# Mutations in a minibinder against restriction endonuclease subunit S

Target, bacterial restriction endonuclease subunit S (possibly one domain of it): MDNSFANRAKIEALKAGATFNNNELCNLFQCSPQGGMRRSRRTNTLVLIRDYTGFNPYDDRWKEDVLLYTGMGLVGDQYFNTAQNKTLYFSGSSTIGIHLFERKNRVYTYVGKVVLAAKPYYGRQSDSMGKDRQVCIFPLRLKKNENDKGYIVEG

Starting binder, 66 residues: MRMTREEKEKELERLTRAVVSWADKLEEFLEMPDGSVFKYPDEARELLEYLKQAIRNLDEFIRENS

In silico complex, binder last:
Amino acid sequence: MDNSFANRAKIEALKAGATFNNNELCNLFQCSPQGGMRRSRRTNTLVLIRDYTGFNPYDDRWKEDVLLYTGMGLVGDQYFNTAQNKTLYFSGSSTIGIHLFERKNRVYTYVGKVVLAAKPYYGRQSDSMGKDRQVCIFPLRLKKNENDKGYIVEG
Amino acid sequence: MRMTREEKEKELERLTRAVVSWADKLEEFLEMPDGSVFKYPDEARELLEYLKQAIRNLDEFIRENS
Repeated sequence: MDNSFANRAKIEALKAGATFNNNELCNLFQCSPQGGMRRSRRTNTLVLIRDYTGFNPYDDRWKEDVLLYTGMGLVGDQYFNTAQNKTLYFSGSSTIGIHLFERKNRVYTYVGKVVLAAKPYYGRQSDSMGKDRQVCIFPLRLKKNENDKGYIVEG
Repeated sequence: MRMTREEKEKELERLTRAVVSWADKLEEFLEMPDGSVFKYPDEARELLEYLKQAIRNLDEFIRENS
């Protein structure tokens, strides 16, 4: 039996607040066990991880309904045409499902399905080595219903 | 550049937490049941490289402020 069909059904049944360890998350979504943006073609998903250690900024963000998610890359400039930044940038015109988790103390808590709330843009942040650099900023919000594609980036 | 004692202590804690955080992520990765290092060697090396950099940053800070 192809596990991807069964996994897609389990993914669709996920409720906010469900918890996983890394192995369970990777087995369910059939994705890499590392990284903040994990694509799986088998489950047609992009998993986004927010890693929160020692505090809970999540509550403040959800009061405004929009999460500003920083793109992939810990060192140097980030670009929309690279790897999973590109996947997320064009997600409004694809069928990929985007799933947000928050990681704390190796527990991954499901937040929900998300879509682009607005056009992604470049910003400035320090990288992991303290150097000023360009980052990709993805405004995200919870998906409202199955027909909600979010913001669609066009030419 | 002159930091206050309070600023030095805050920066030391930040740098130490970075080392601990990357070590925690590496350990989590290594606990995967499929021999994650051999299945995902590029990811393993990337994590190790980030941990090495966090250690270097902490070491340099201690040297510069002692």

The site combined charged target residues (D51, R103, R106), a largely polar patch (N22, N23, P33, Q34) and hydrophobic side chains such as L74 and M129. The binder met it with two helices and their connecting loop. All structures and binding effects here were computed, and confirming them would take experiments.

Each trial mutated the template, meaning the best design up to that point. Residues belong to the binder unless marked as the target's.

1. E46T shortened a helix 2 glutamate that had no stable contact with the target. The mutation was predicted to be neutral and was not kept. T46 only grazed target Q34, suggesting that neither side chain contributed much.

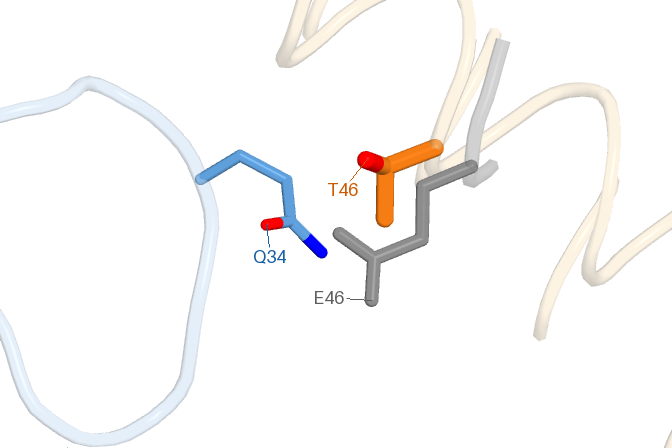
E46T beside target Q34, with the old side chain in gray, the new one in orange and target residues in blue. The close-ups each come from a single predicted structure, whose polar contacts are dashed; the text follows the consensus of the predictions, so the two can differ.

2. R17K, E27A and Q53M were made together. In helix 1, R17 had brushed target T53, and E27 had lain against target R106 in a salt bridge; in helix 2, Q53 had touched target M129. Predicted affinity was higher, and this became the template. K17 rested on target F55 and M53 on target V75 and M129, while A27 hardly reached target R106. The added nonpolar contact may have outweighed the lost salt bridge, though no mutation was tested alone.

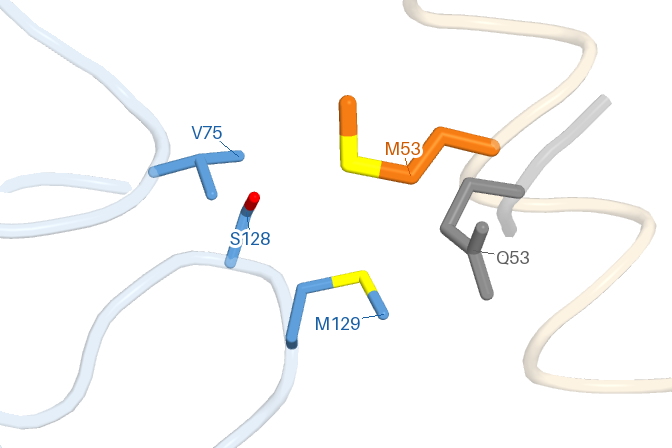
Q53M with target V75, S128 and M129.

3. E28R reversed the charge of a helix 1 residue that had nestled among target N22, R106 and Y108, with a salt bridge to target R103 and a hydrogen bond to target Y108. The result was a large predicted loss, so E28 stayed. The variant could not be placed reliably on the target, probably because it brought a positive charge toward the target's arginines where an acid had fitted closely.

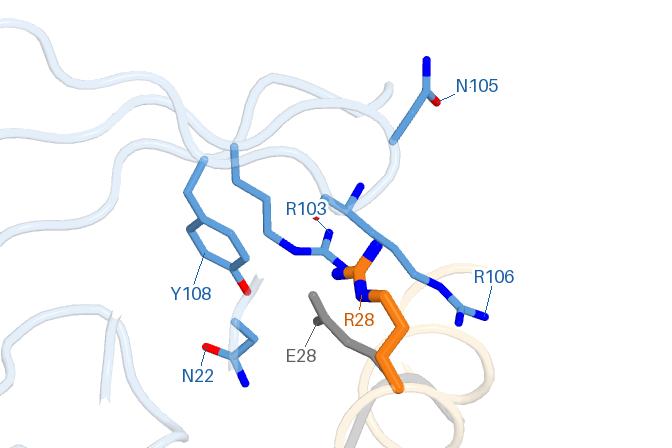
E28R, overlaid on the template's pose, with target N22, R103, R106 and Y108.

4. L47E put an acid in place of a helix 2 leucine that had leaned on target Q34. It was predicted to weaken binding and was dropped. E47 kept that contact, and both E47 and E46 hydrogen-bonded to target Q34, but E43 lost its hydrogen bond to target S32. The new bonds may not have repaid the cost of partly removing a charge from water.

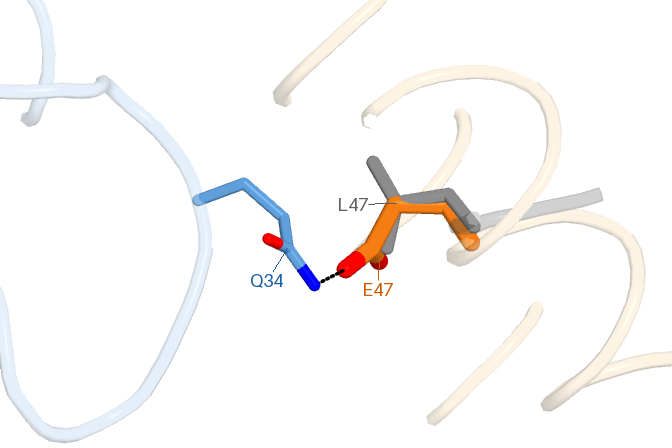
L47E next to target Q34.

5. Y40T replaced a loop tyrosine that had lain against target P33. Predicted affinity was lower, leaving the template unchanged. T40 made no lasting contact, although F38 now met target C26, Q30 and C31. Aromatic rings pair well with proline, and the new F38 contacts apparently did not make up for losing that pairing.

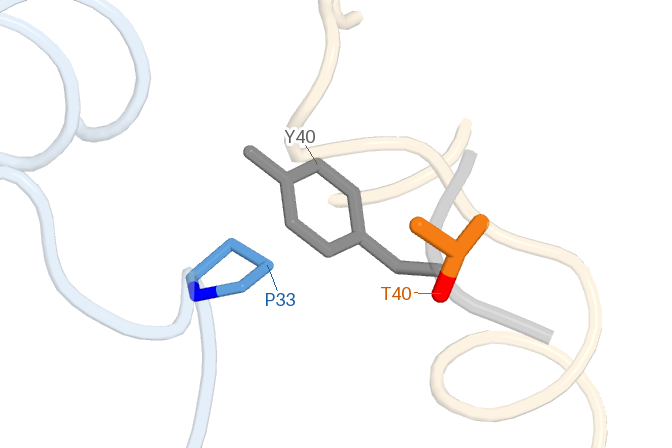
Y40T and target P33.

6. W22K and K25Y changed helix 1, where W22 had contacted target L74 and K25 had formed a salt bridge with target D51. The pair was predicted to be deleterious and was set aside. K22 scarcely reached target L74, while Y25 hydrogen-bonded to target D51 and lay against it and target R103. The bond from E43 to target S32 disappeared. Reduced hydrophobic contact, the missing charge pair or both could have been responsible.

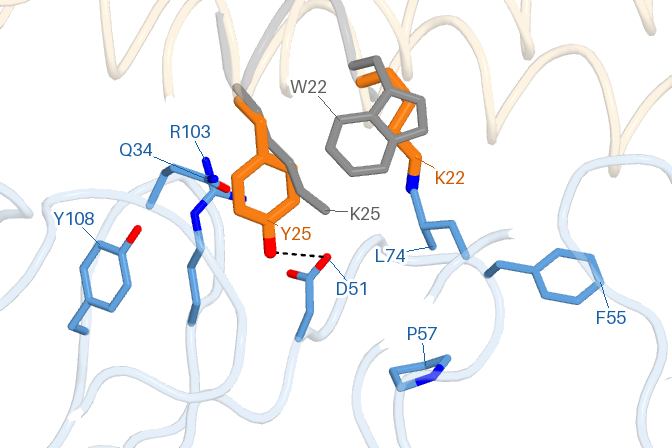
W22K and K25Y among target residues including D51, F55, L74 and R103.

7. P33I exchanged the binder's loop proline, which had touched target N23. This gave a predicted loss, and the proline was retained. I33 had no persistent partner, even as M32 gained contact with target N22 and C26. Proline restricts the backbone, so it may have shaped the loop as well as supplying a contact.

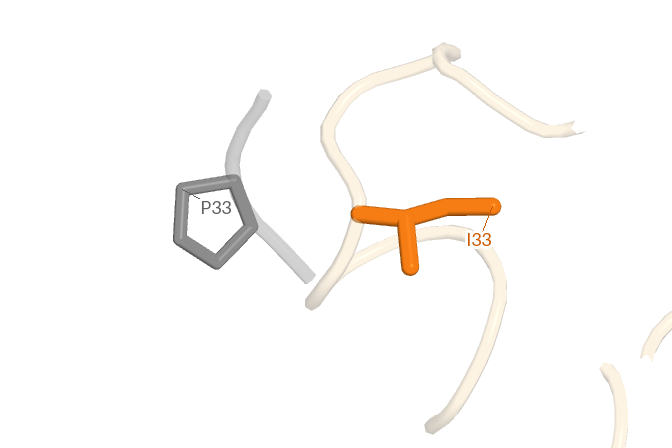
P33I, with the earlier binder overlaid on the new pose and no target residue near enough to draw.

8. M32A trimmed a loop methionine that had spanned target N23 and P33. Binding was predicted to weaken, and the mutation was discarded. A32 held neither contact, presumably because a methyl group was too short to fill the space.

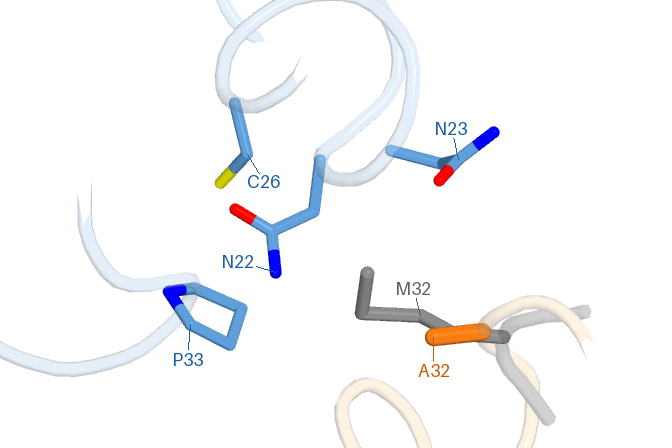
M32A with target N22, N23, C26 and P33.

9. A27K, E28Y and R56M were combined. A27 had grazed target R106, E28 had bonded to target R103 and Y108, and R56 in helix 2 had lacked a regular partner. Predicted affinity was much lower, and the template stood. No dependable binding arrangement emerged. As in trial 3, removing the E28 carboxylate was a plausible cause, although the other mutations could have contributed.

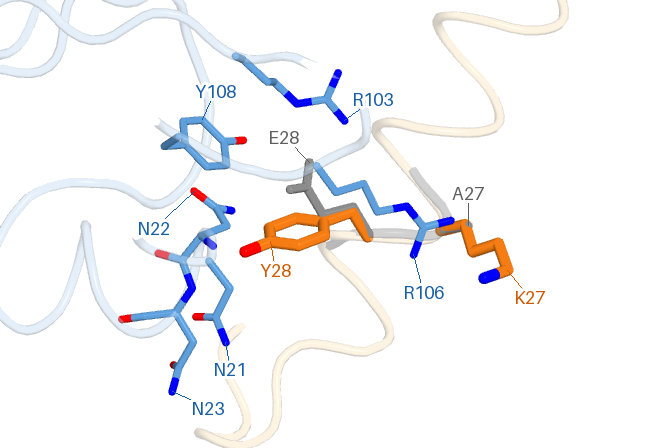
A27K and E28Y, superimposed on the template's pose, near target N22, R103, R106 and Y108.

10. K17F and F29Q altered helix 1 residues that had rested on target F55 and target P33, respectively. Together they were predicted to be strongly deleterious, and neither was kept. The modelled complex was too uncertain for its contacts to explain the result. Loss of the aromatic ring against target P33 was one possibility, and a poor fit for F17 another.

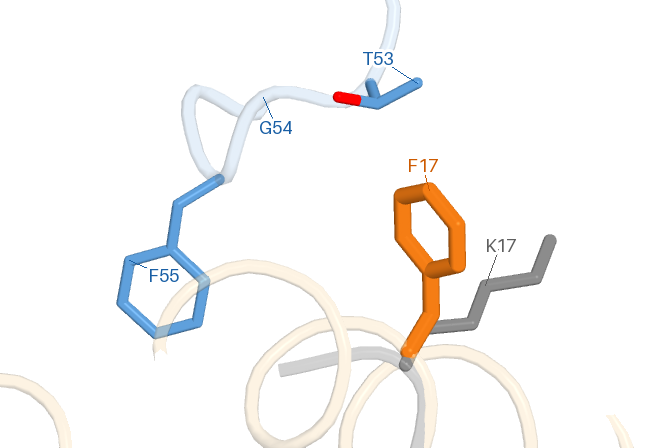
K17F with target T53, G54 and F55.

11. M32K and Y50I replaced the loop methionine on target N23 and P33 and a helix 2 tyrosine on target L74. A large predicted loss ruled the pair out. K32 still touched target P33 and I50 still touched target L74, but neither K32 nor the binder's P33 held target N23. A charge in the loop and a smaller side chain at position 50 may both have loosened the fit.

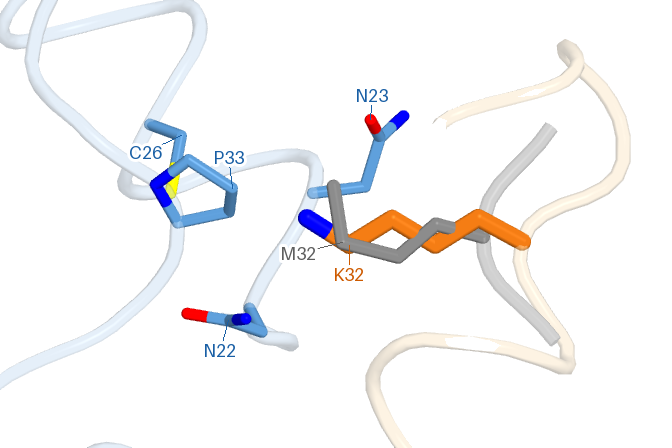
M32K beside target N22, N23, C26 and P33.

12. K25D swapped the helix 1 lysine that had paired with target D51 for an aspartate. It was predicted to weaken binding greatly, so K25 remained. D25 found a salt bridge with target R103 but sat close to the like charge of target D51, and M53 lost contact with target V75. Turning an attraction into a repulsion likely cost more than the new pairing returned.

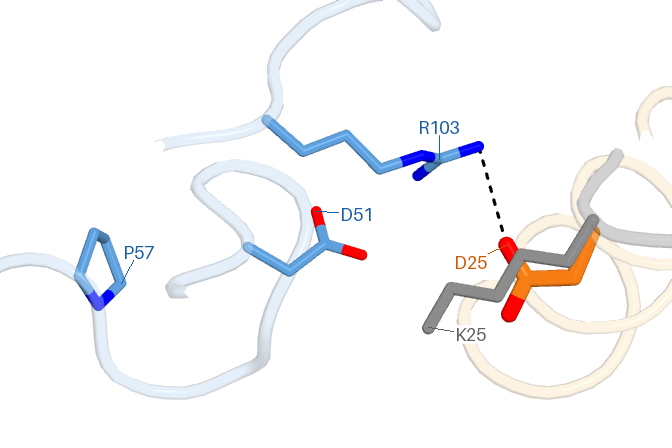
K25D with target D51, P57 and R103.

13. A18Q and G35A enlarged two small residues. A18 in helix 1 had touched target F55, whereas G35 in the loop had made no consistent contact. The combination was predicted to be beneficial and became the template. Q18 reached target S128, and A35 still had no steady partner. The longer glutamine may have improved the fit, or alanine may have stiffened the loop; the trial did not separate these effects.

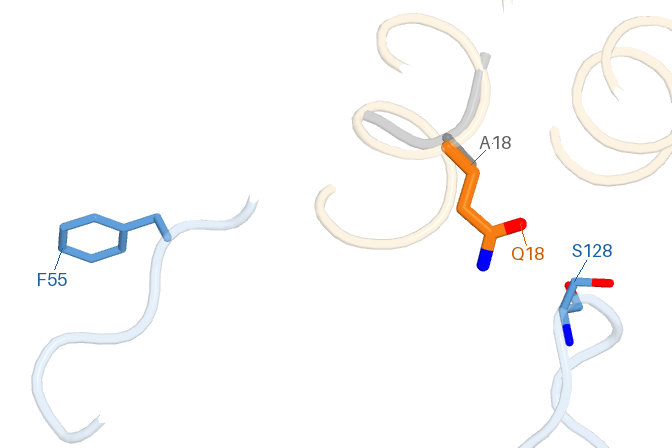
A18Q with target F55 and S128.

14. N57Q lengthened a helix 2 amide that had lain against target M129. It brought a predicted gain and was carried forward. Q57 kept that contact and hydrogen-bonded to the backbone of target S128, while Q18 picked up contact with target F55. The extra methylene probably put the amide within bonding distance of the backbone.

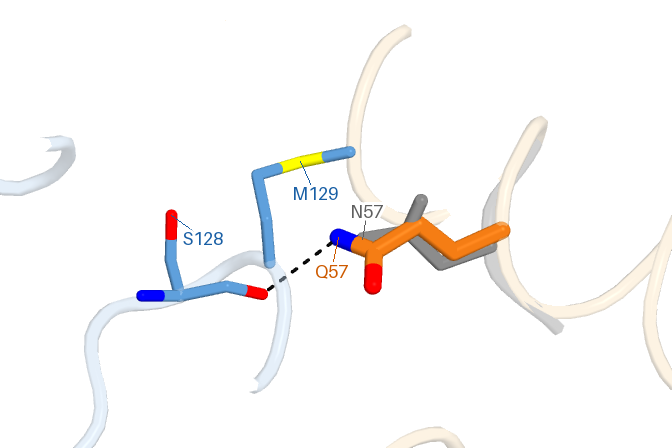
N57Q alongside target S128 and M129.

15. M32N and Q57E changed the methionine on target N23 and P33 and the glutamine on target S128 and M129. Predicted affinity was far lower, and the template was retained. N32 hydrogen-bonded to target N23 but left target P33, and D34 gained bonds to target N23 and N27. E57 still touched target M129, but neither it nor R14 bonded to the target S128 backbone. A charged glutamate cannot donate a hydrogen bond as glutamine can, and the new polar contacts apparently did not offset the losses at the two patches.

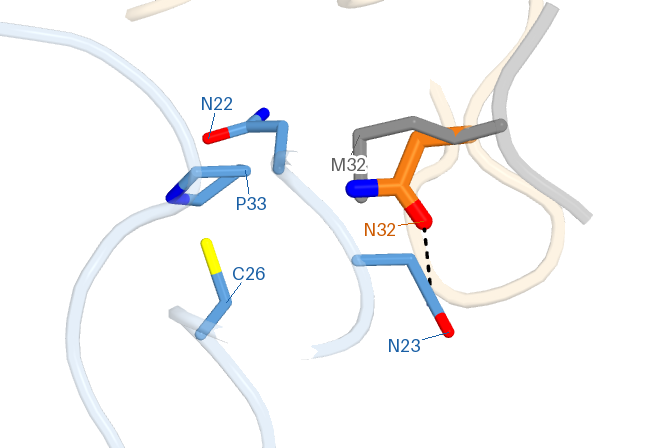
M32N near target N22, N23, C26 and P33.

16. R14D, A27I and Y50A were introduced together. R14 in helix 1 had hydrogen-bonded to the target S128 backbone, A27 had brushed target R106, and Y50 had rested on target L74. The set was predicted to be deleterious and was not adopted. I27 settled against target R106, but D14 had no stable contact, A50 hardly met target L74, and Q18 no longer pressed on target S128. These losses likely outweighed the added contact, though their shares were unresolved.

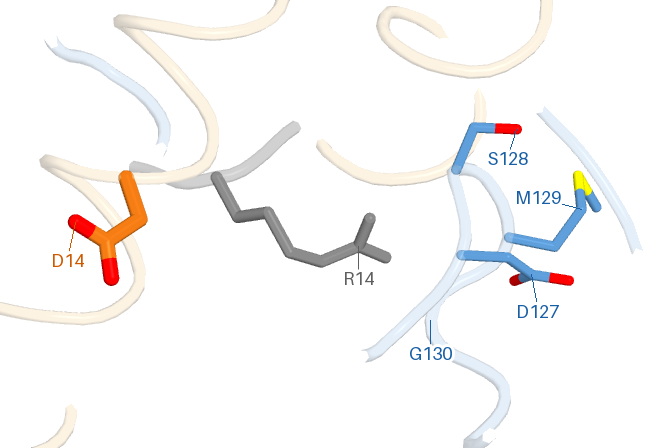
R14D with target D127, S128, M129 and G130.

17. R14K and F29W kept a positive charge where R14 had bonded to target S128 and an aromatic ring where F29 had met target P33. The predicted loss was large, and both were rejected. W29 stayed on target P33, while K14 lay on target F55 without the backbone bond. Q18 also lost its hold on target S128, and E43 its bond to target S32. Lysine may have lacked arginine's reach and bonding geometry, or the bulkier tryptophan may have shifted the binder.

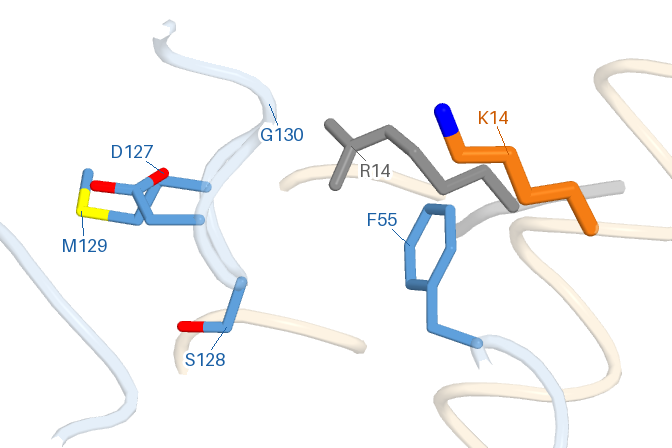
R14K with target F55 and the target stretch from D127 to G130.

The best design came from trial 14 and carried R17K, A18Q, E27A, G35A, Q53M and N57Q. Its predicted affinity was much higher than that of the starting binder, and its interface was modelled with confidence.

Final binder: MRMTREEKEKELERLTKQVVSWADKLAEFLEMPDASVFKYPDEARELLEYLKMAIRQLDEFIRENS

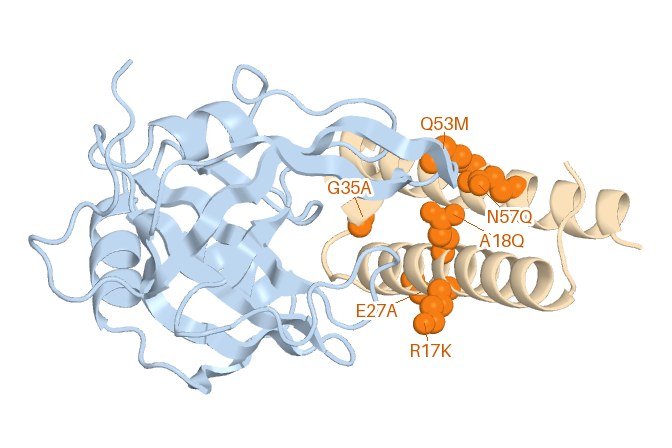
The final complex, with the target in pale blue, the binder in pale orange and side chains that differ from the start as orange spheres.

At the target's charged patch, the predictions favored complementary charges on helix 1: an acid at position 28 for target R103 and Y108, and lysine at 25 for target D51. D24 and E31 also formed salt bridges with the target's arginines but were never varied, while the acid at 27 was dispensable in combination with other mutations. At the target S128 backbone, the favored design used long hydrogen-bond donors: R14, Q18 and Q57.

Elsewhere, the predictions favored nonpolar packing, with M32, P33 and Y40 over the target's N23 and P33, and L47 against target Q34. Support for K17 on target F55, W22 and Y50 on target L74, F29 on target P33, and M53 on target V75 and M129 came only from combined mutations. The predictions argued against reversing the charge at 25 or 28, shrinking 32 or 40, replacing the loop proline with isoleucine, putting an acid at 47, and making combinations that gave up hydrogen bonds to target S128.